# Reading a nanobody interface on a cold shock domain

The target is a cold shock domain-containing protein from Actinomycetes, possibly just one domain of it: MPARGGEGVVARYDADRGFGFITPDAGGDDLFLHVSVIVGSESLEKGDRVRYKVRQSDRGPQADRVERL

The starting binder is a nanobody (VHH): EVQLVESGGGLVQPGGSLRLSCAASGRTSDVAVSGWFRQAPGKGRELVASINNDLDRTYYPDSVEGRFTISRDNAKRMVYLQMNSLRAEDTAVYYCAALEVTRSGNYYEYWGQGTQVTVSS

Modelled complex:
């Protein structure tokens, strides 16, 4: 099955600690992102528009393959 | 709540290796990310290794990529940092950290007390 994806806006990103959250354009809860899933070497900051995939986990969905637009 | 205790620090020669250990206790099943940070004298705390416990993906900054490896043993509730090819600039206090993340976007950070690593001739 293909992974679900979407677009959204970075709600917060803590570059020193390597994690953040995305507000999906489609709505719903903010989506956790870990620095390991950011495509490329560029950091993120609040307000960036991103494309992402959704990966499910025991704690619920989180972002994967996050790309700054 | 999560409690973390680091061990394995010490004095090592340049080019040497050390393995740091982080023993976790408390409610560790909710930890989404485990990581290692370091703080050298007069500098800020910097991330040196991080693992997403759900995805089994790791992150390393360029300064340690290829030399440091984070790993974990869930049965023993341990997180490790293998440090190879150590350099004088790796001298720092190393901290183990855990991040609990809620569905509403709240998070809680837990830190160990730190363990000193000194790389010197």
């Amino acid at each position: 099955m293909p992974a679900r994806g979407g677009e959204g806006v970075v709600a917060r990103y803590d570059a020193d600690r390597g994690f953040g959250f995305i507000t999906p354009d489609a709505g719903g809860d903010d989506l956790f992102l870990h620095v390991s899933v950011i495509v490329g070497s560029e950091s993120l900051e609040k307000g960036d528009r991103v494309r992402y995939k959704v990966r499910q986990s025991d704690r619920g969905p989180q972002a994967d393959r996050v790309e700054r637009l | 709540e999560v409690q973390l205790v680091e061990s394995g620090g010490g004095l090592v020669q340049p080019g040497g290796s050390l393995r740091l250990s982080c023993a976790a206790s408390g409610r560790t099943s909710d930890v989404a990310v485990s990581g290692w940070f370091r703080q050298a004298p007069g500098k800020g705390r910097e991330l040196v290794a991080s693992i997403n416990n759900d995805l089994d993906r790791t992150y390393y900054p360029d300064s340690v990529e290829g030399r440091f490896t984070i790993s974990r043993d869930n049965a023993k509730r341990m997180v490790y940092l293998q440090m190879n090819s150590l350099r004088a600039e790796d001298t720092a206090v190393y901290y183990c950290a855990a991040l609990e993340v809620t569905r509403s976007g709240n998070y809680y950070e837990y830190w160990g007390q730190g363990t000193q690593v000194t790389v010197s001739s």

The site includes the target's strand residues F19, F21, F32 and H34, a short helix from V35 to V37, and arginines R12, R17, R55 and R59. Numbering is sequential along each chain, not an antibody scheme. Every structure and outcome here is a model's prediction, untested by experiment. Each step mutates the running best and is compared with it; mutations always belong to the binder.

## CDR1, CDR2 and the target's H34 and R59

Q: What do S29R, V33Y and N52Q do together? Binder S29 makes a backbone hydrogen bond to target R59, V33 rests on target F32 and H34, and N52 touches target H34 and hydrogen-bonds to Q62.

A: They are predicted to weaken binding greatly, and no reliable pose emerges. All the replacements are larger, so crowding is plausible.

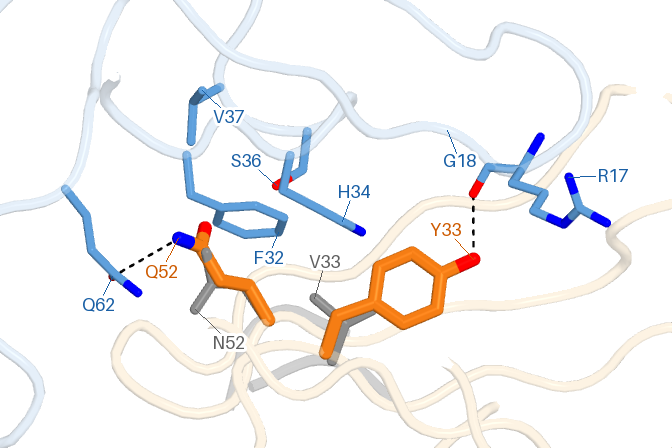
N52Q and V33Y near target F32, H34 and Q62, with old side chains gray, new ones orange and target residues blue. Each close-up shows one of several predicted models, with close polar atoms joined by dashes; the text follows the consensus of the predictions, so the two can differ.

Q: What about D54S with R103L? Binder D54 forms a salt bridge with target R59, hydrogen-bonds to Q62 and touches S57, while binder R103 only grazes the target.

A: The pair comes out behind in the prediction. Binder S54 hydrogen-bonds to target R59 and Q62, but the salt bridge is gone, a likely cost. L103 stays peripheral.

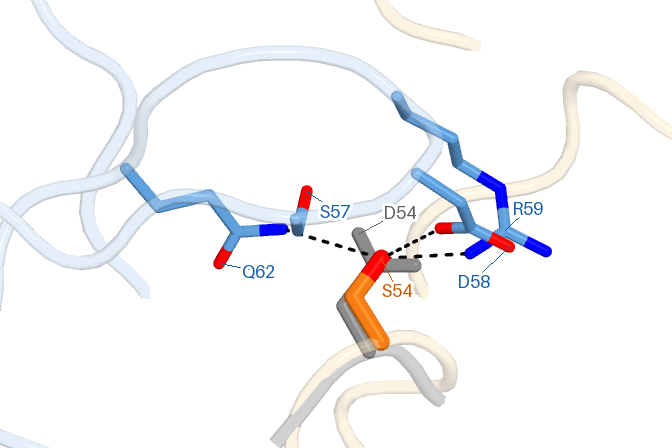
D54S beside target S57, R59 and Q62.

## CDR3 and the aromatic patch

Q: Binder Y107 lies on target F19 and F21, and E109 forms a salt bridge with target R17. How do Y107R and E109D fare?

A: Predicted binding is much weaker. D109 keeps the salt bridge and R107 still reaches both rings, but its positive charge sits near target R12, suggesting repulsion.

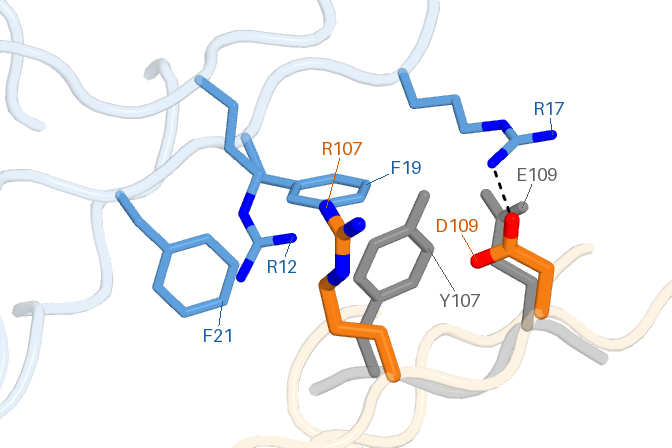
Y107R and E109D with target R12, R17, F19 and F21.

Q: Suppose Y107S joins Y59G, which replaces the binder tyrosine resting on target V35 and S36?

A: The variant falls far behind in the prediction, with no dependable pose. Losing both rings probably removes too much packing surface.

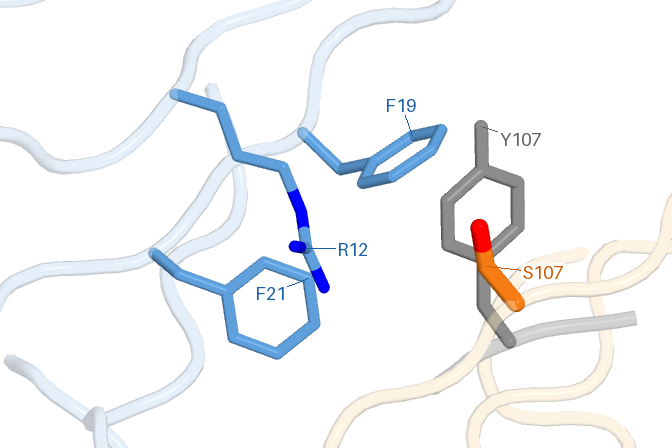
Y107S by target R12, F19 and F21.

Q: What if Y107R, at target F19 and F21, comes with I51V and R103S? Binder I51 just brushes target H34, and R103 brushes the loop around target R59.

A: This is predicted to weaken binding sharply. V51 and S103 remain marginal, while R107 loses target F19 and again approaches R12. Both variants carrying R107 do badly, which casts suspicion on its charge.

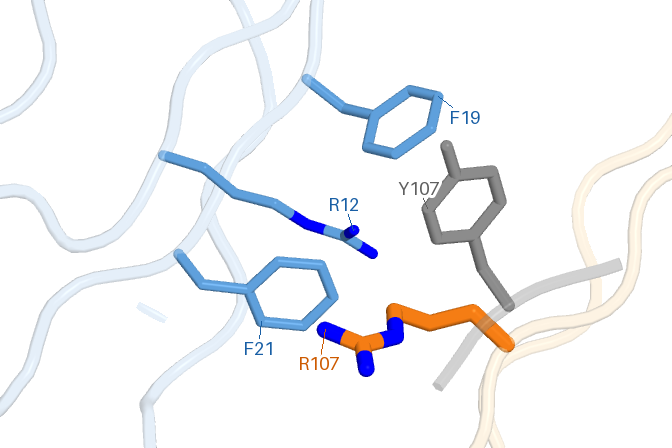
Y107R facing target R12, F19 and F21.

Q: And R57K with Y107W? Binder R57 pairs with target D64 but lies near the like-charged target R55; Y107 covers target F19 and F21.

A: They come out ahead in the prediction and become the running best. K57 has the same charged neighbours, while W107 adds packing on target R12. A broad, uncharged ring may suit that arginine, though either mutation could be responsible.

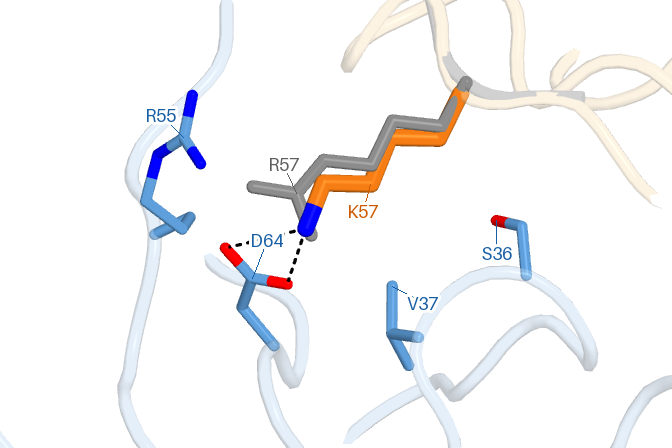
R57K near target R55 and D64.

## Around the target's R55 and Q62

Q: What follows from D54V and V101I? Binder D54 bonds with target R59 and Q62, and V101 touches target F21 and F32.

A: Predicted binding weakens greatly. V54 merely rests on target S57 and Q62, and I101 loses target F21. As with serine, removing the acid may be costly, and valine's side chain cannot hydrogen-bond either.

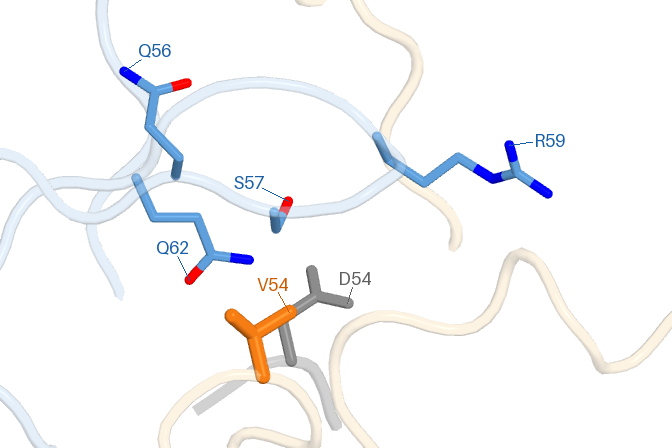
V54 from the D54V mutation beside target S57, R59 and Q62.

Q: Binder D30 hardly touches target R59, and binder L55 leans on target R55 and Q62. What do D30G and L55R bring?

A: They come out far behind in the prediction, without a trustworthy pose. Removing an acid and adding a base plausibly clashes with this arginine-rich surface.

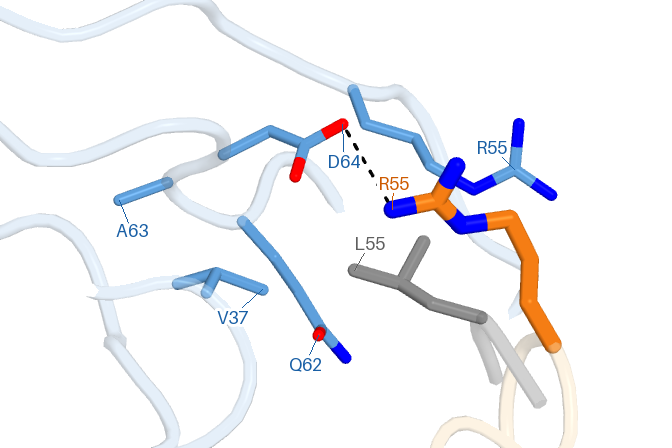
L55R near target R55, Q62 and D64.

Q: How about replacing that same leucine through L55P, along with T58L, where the binder threonine skims target S36?

A: Binding is predicted to be much weaker, and the pose is uncertain. Proline restricts the backbone and might distort CDR2.

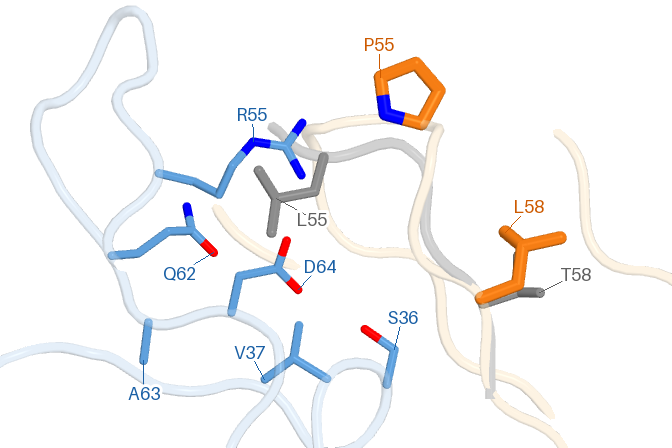
L55P and T58L laid onto the earlier design's pose, near target S36, R55 and Q62.

## Across the strands and helix

Q: What happens with S50N, K57R and W107F? Binder S50 hydrogen-bonds to target H34, K57 pairs with target D64, and W107 covers target R12, F19 and F21.

A: The set lands far behind in the prediction. Yet N50 keeps its bond and adds one to target R17's backbone, R57 retains the salt bridge, and F107 keeps its partners. Binder L55 loses target Q62, but the contacts offer no clear explanation.

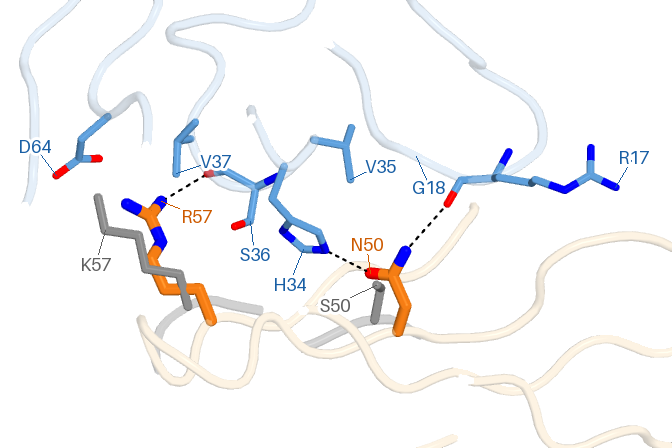
K57R and S50N with target R17, H34, S36 and D64.

Q: Binder V31 now grazes target R59, and L99 sits on target F19 and F32. Where do V31F and L99V lead?

A: They are predicted to weaken binding. F31 makes a backbone hydrogen bond to target R59, but V99 touches only target F19. Valine may be too short to span both rings.

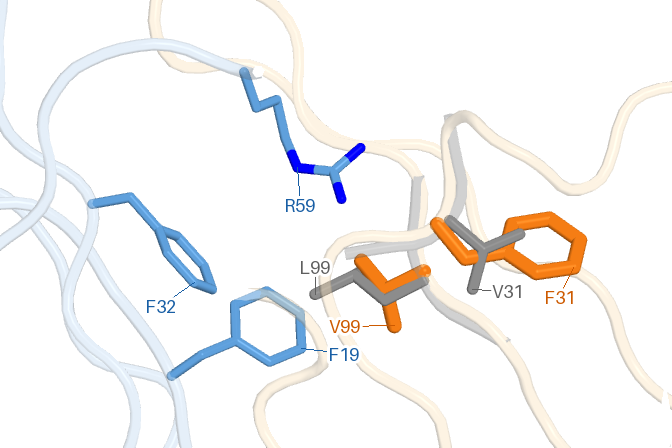
L99V and V31F with target F19, F32 and R59.

Q: What about V31D with I51T, at binder positions in slight contact with target R59 and H34, respectively?

A: The predicted loss is large, and no convincing pose remains. Such faint contacts explain little; I51 may help support the binder's own fold.

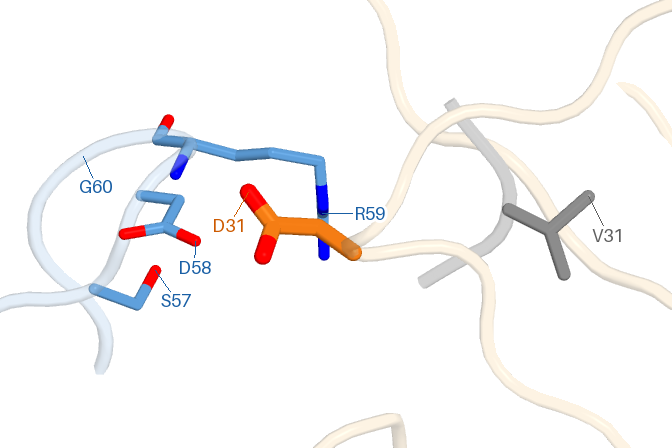
V31D laid onto the earlier design's pose, near target D58 and R59.

## The flanking arginines

Q: Binder L55 contacts target R55 and Q62, and E109 has its salt bridge to target R17. What do L55F and E109F do?

A: They are predicted to strengthen binding and are carried forward. Binder F55 spreads over target R55, Q56, S57 and Q62, while F109 lies against target R17. Flat rings can stack on arginine, which may outweigh the lost salt bridge.

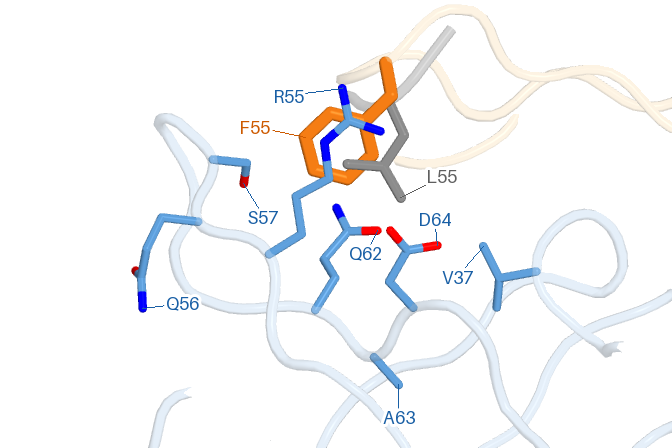
L55F among target R55, Q56, S57 and Q62.

Q: How do A32I, V33Q and W107Y compare? Binder A32 touches target F32, V33 touches target F32 and H34, and W107 covers target R12, F19 and F21.

A: They come out ahead in the prediction, giving a new running best. Binder I32 reaches target F32, R59 and Q62, Q33 hydrogen-bonds to target R17's backbone, and Y107 keeps the packing while hydrogen-bonding to target R12. Fuller packing and added polar bonds may both contribute.

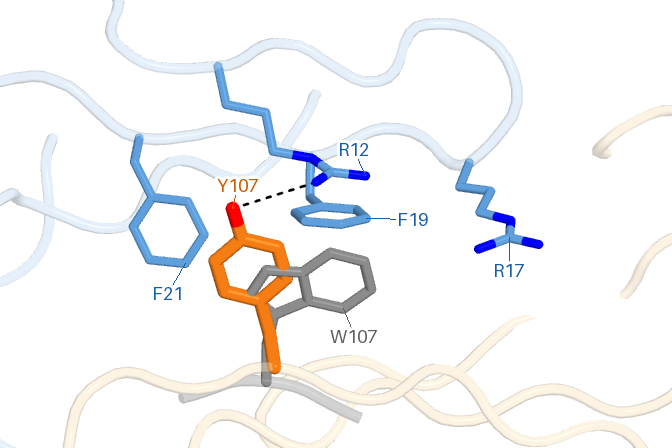
W107Y against target R12, F19 and F21.

## CDR2 and its neighbours

Q: Binder Y59 rests on target V35 and S36, and V101 on target F21. What comes of Y59P with V101H?

A: Predicted binding drops steeply, with no credible pose. Proline may disturb the binder's strand, and polar histidine may fit the aromatic patch poorly.

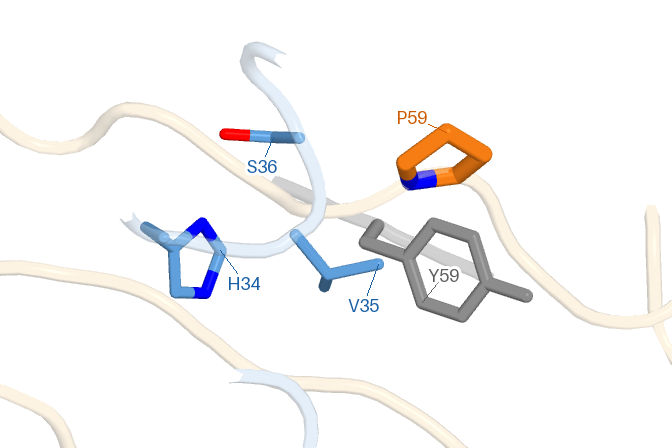
Y59P laid onto the earlier design's pose, beside target H34, V35 and S36.

Q: What if Q33V and F55L restore the starting residues? Binder Q33 engages target R17 and H34, and F55 covers target R55 through S57 and Q62.

A: This comes out behind in the prediction. V33 regains target F32 but lacks the backbone bond, and L55 touches only target R55. Either loss could matter.

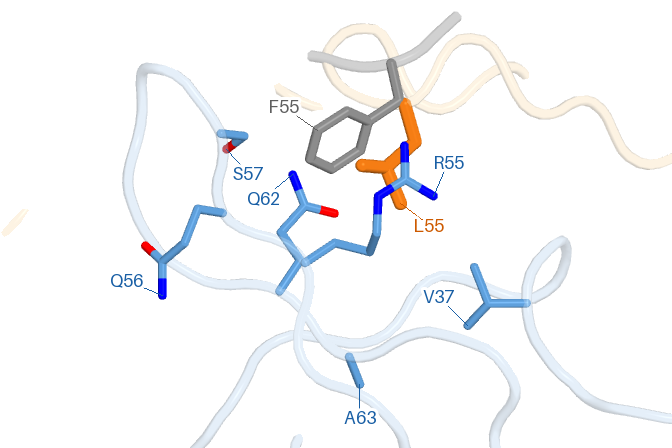
F55L near target R55, Q56, S57 and Q62.

Q: And N52I, T58S and L99F? Binder N52 touches target H34 and bonds to Q62, T58 skims target S36, and L99 contacts target F19 and F32.

A: They are predicted to weaken binding greatly. F99 adds target F21 and S58 stays marginal, but I52 loses the hydrogen bond to target Q62. That loss, or crowding by the new ring, could be the cause.

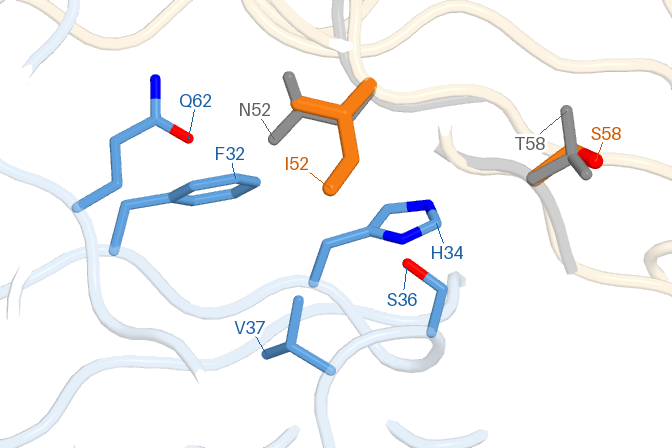
N52I and T58S with target H34, S36 and Q62.

Q: What do S50T, F55L and Y59L yield? Binder S50 bonds to target H34, F55 spans target R55 to S57 and Q62, and Y59 meets target V35 and S36.

A: The combination trails in the prediction. T50 and L59 keep those partners, but L55 misses target Q56 and S57, again suggesting that the ring's reach helps.

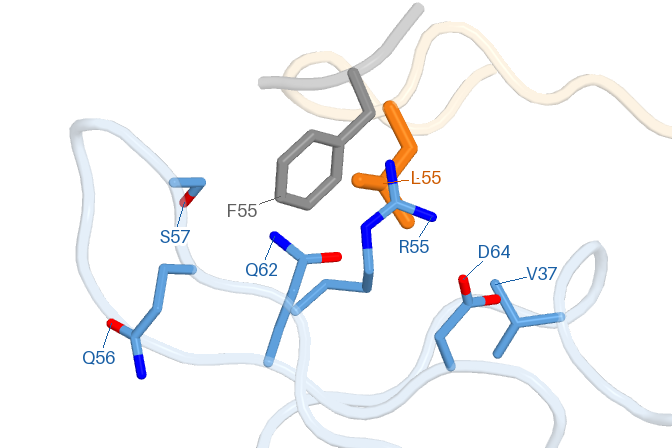
F55L beside target R55, S57 and Q62.

Q: Binder K57 now rests on target S36, and F109 on target R17. How do K57R and F109E fare?

A: They come out far behind in the prediction, although R57 forms a salt bridge with target D64 and E109 with target R17. Binder Y59 also loses target S36. Exposed charge pairs compete with water and may be worth less here than ring packing.

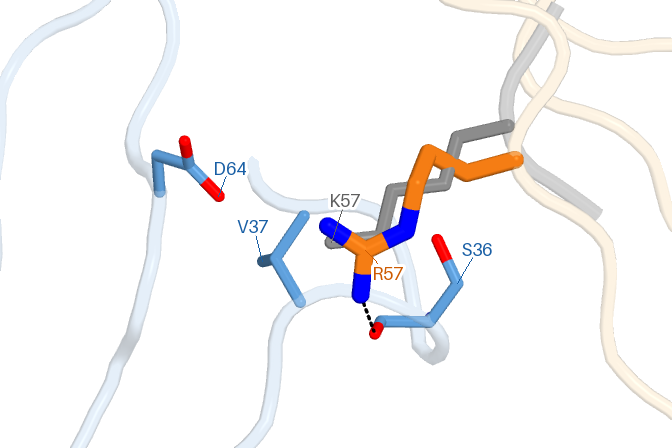
K57R near target S36, V37 and D64.

## What the target wants

The best design, from step 14, carries A32I, V33Q, L55F, R57K and E109F, with tyrosine restored at 107. It comes out far ahead of the start in the prediction, with a confidently modelled interface: EVQLVESGGGLVQPGGSLRLSCAASGRTSDVIQSGWFRQAPGKGRELVASINNDFDKTYYPDSVEGRFTISRDNAKRMVYLQMNSLRAEDTAVYYCAALEVTRSGNYYFYWGQGTQVTVSS

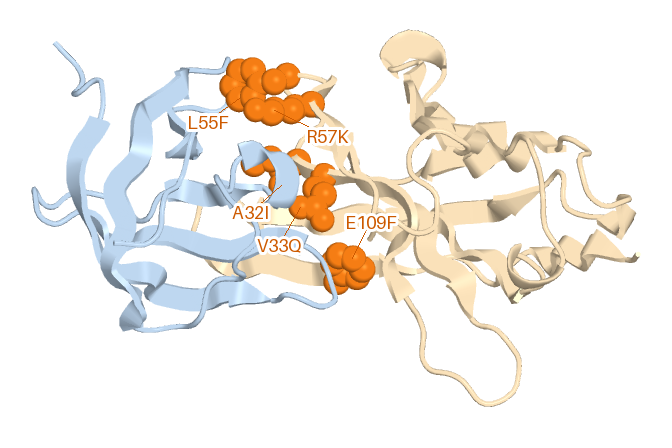
The final complex, target pale blue and binder pale orange, with side chains that differ from the start as orange spheres.

Because mutations always come in groups, single-position preferences are inferences. The predictions favor binder aromatics against the target's arginines: F55 on R55, Y107 on R12 and the neighbouring F19 and F21, and F109 on R17. They favor aliphatic I32, L99 and V101 over the target's phenylalanines, with binder Y59 and K57 at its helix.

The favored polar anchors are binder D54 at target R59, N52 at target Q62, S50 at target H34 and Q33 at target R17's backbone. The predictions argue against arginine at binder 55 or 107, losing the acid at 54, proline at 55 or 59, and trading the ring at 109 for a salt bridge.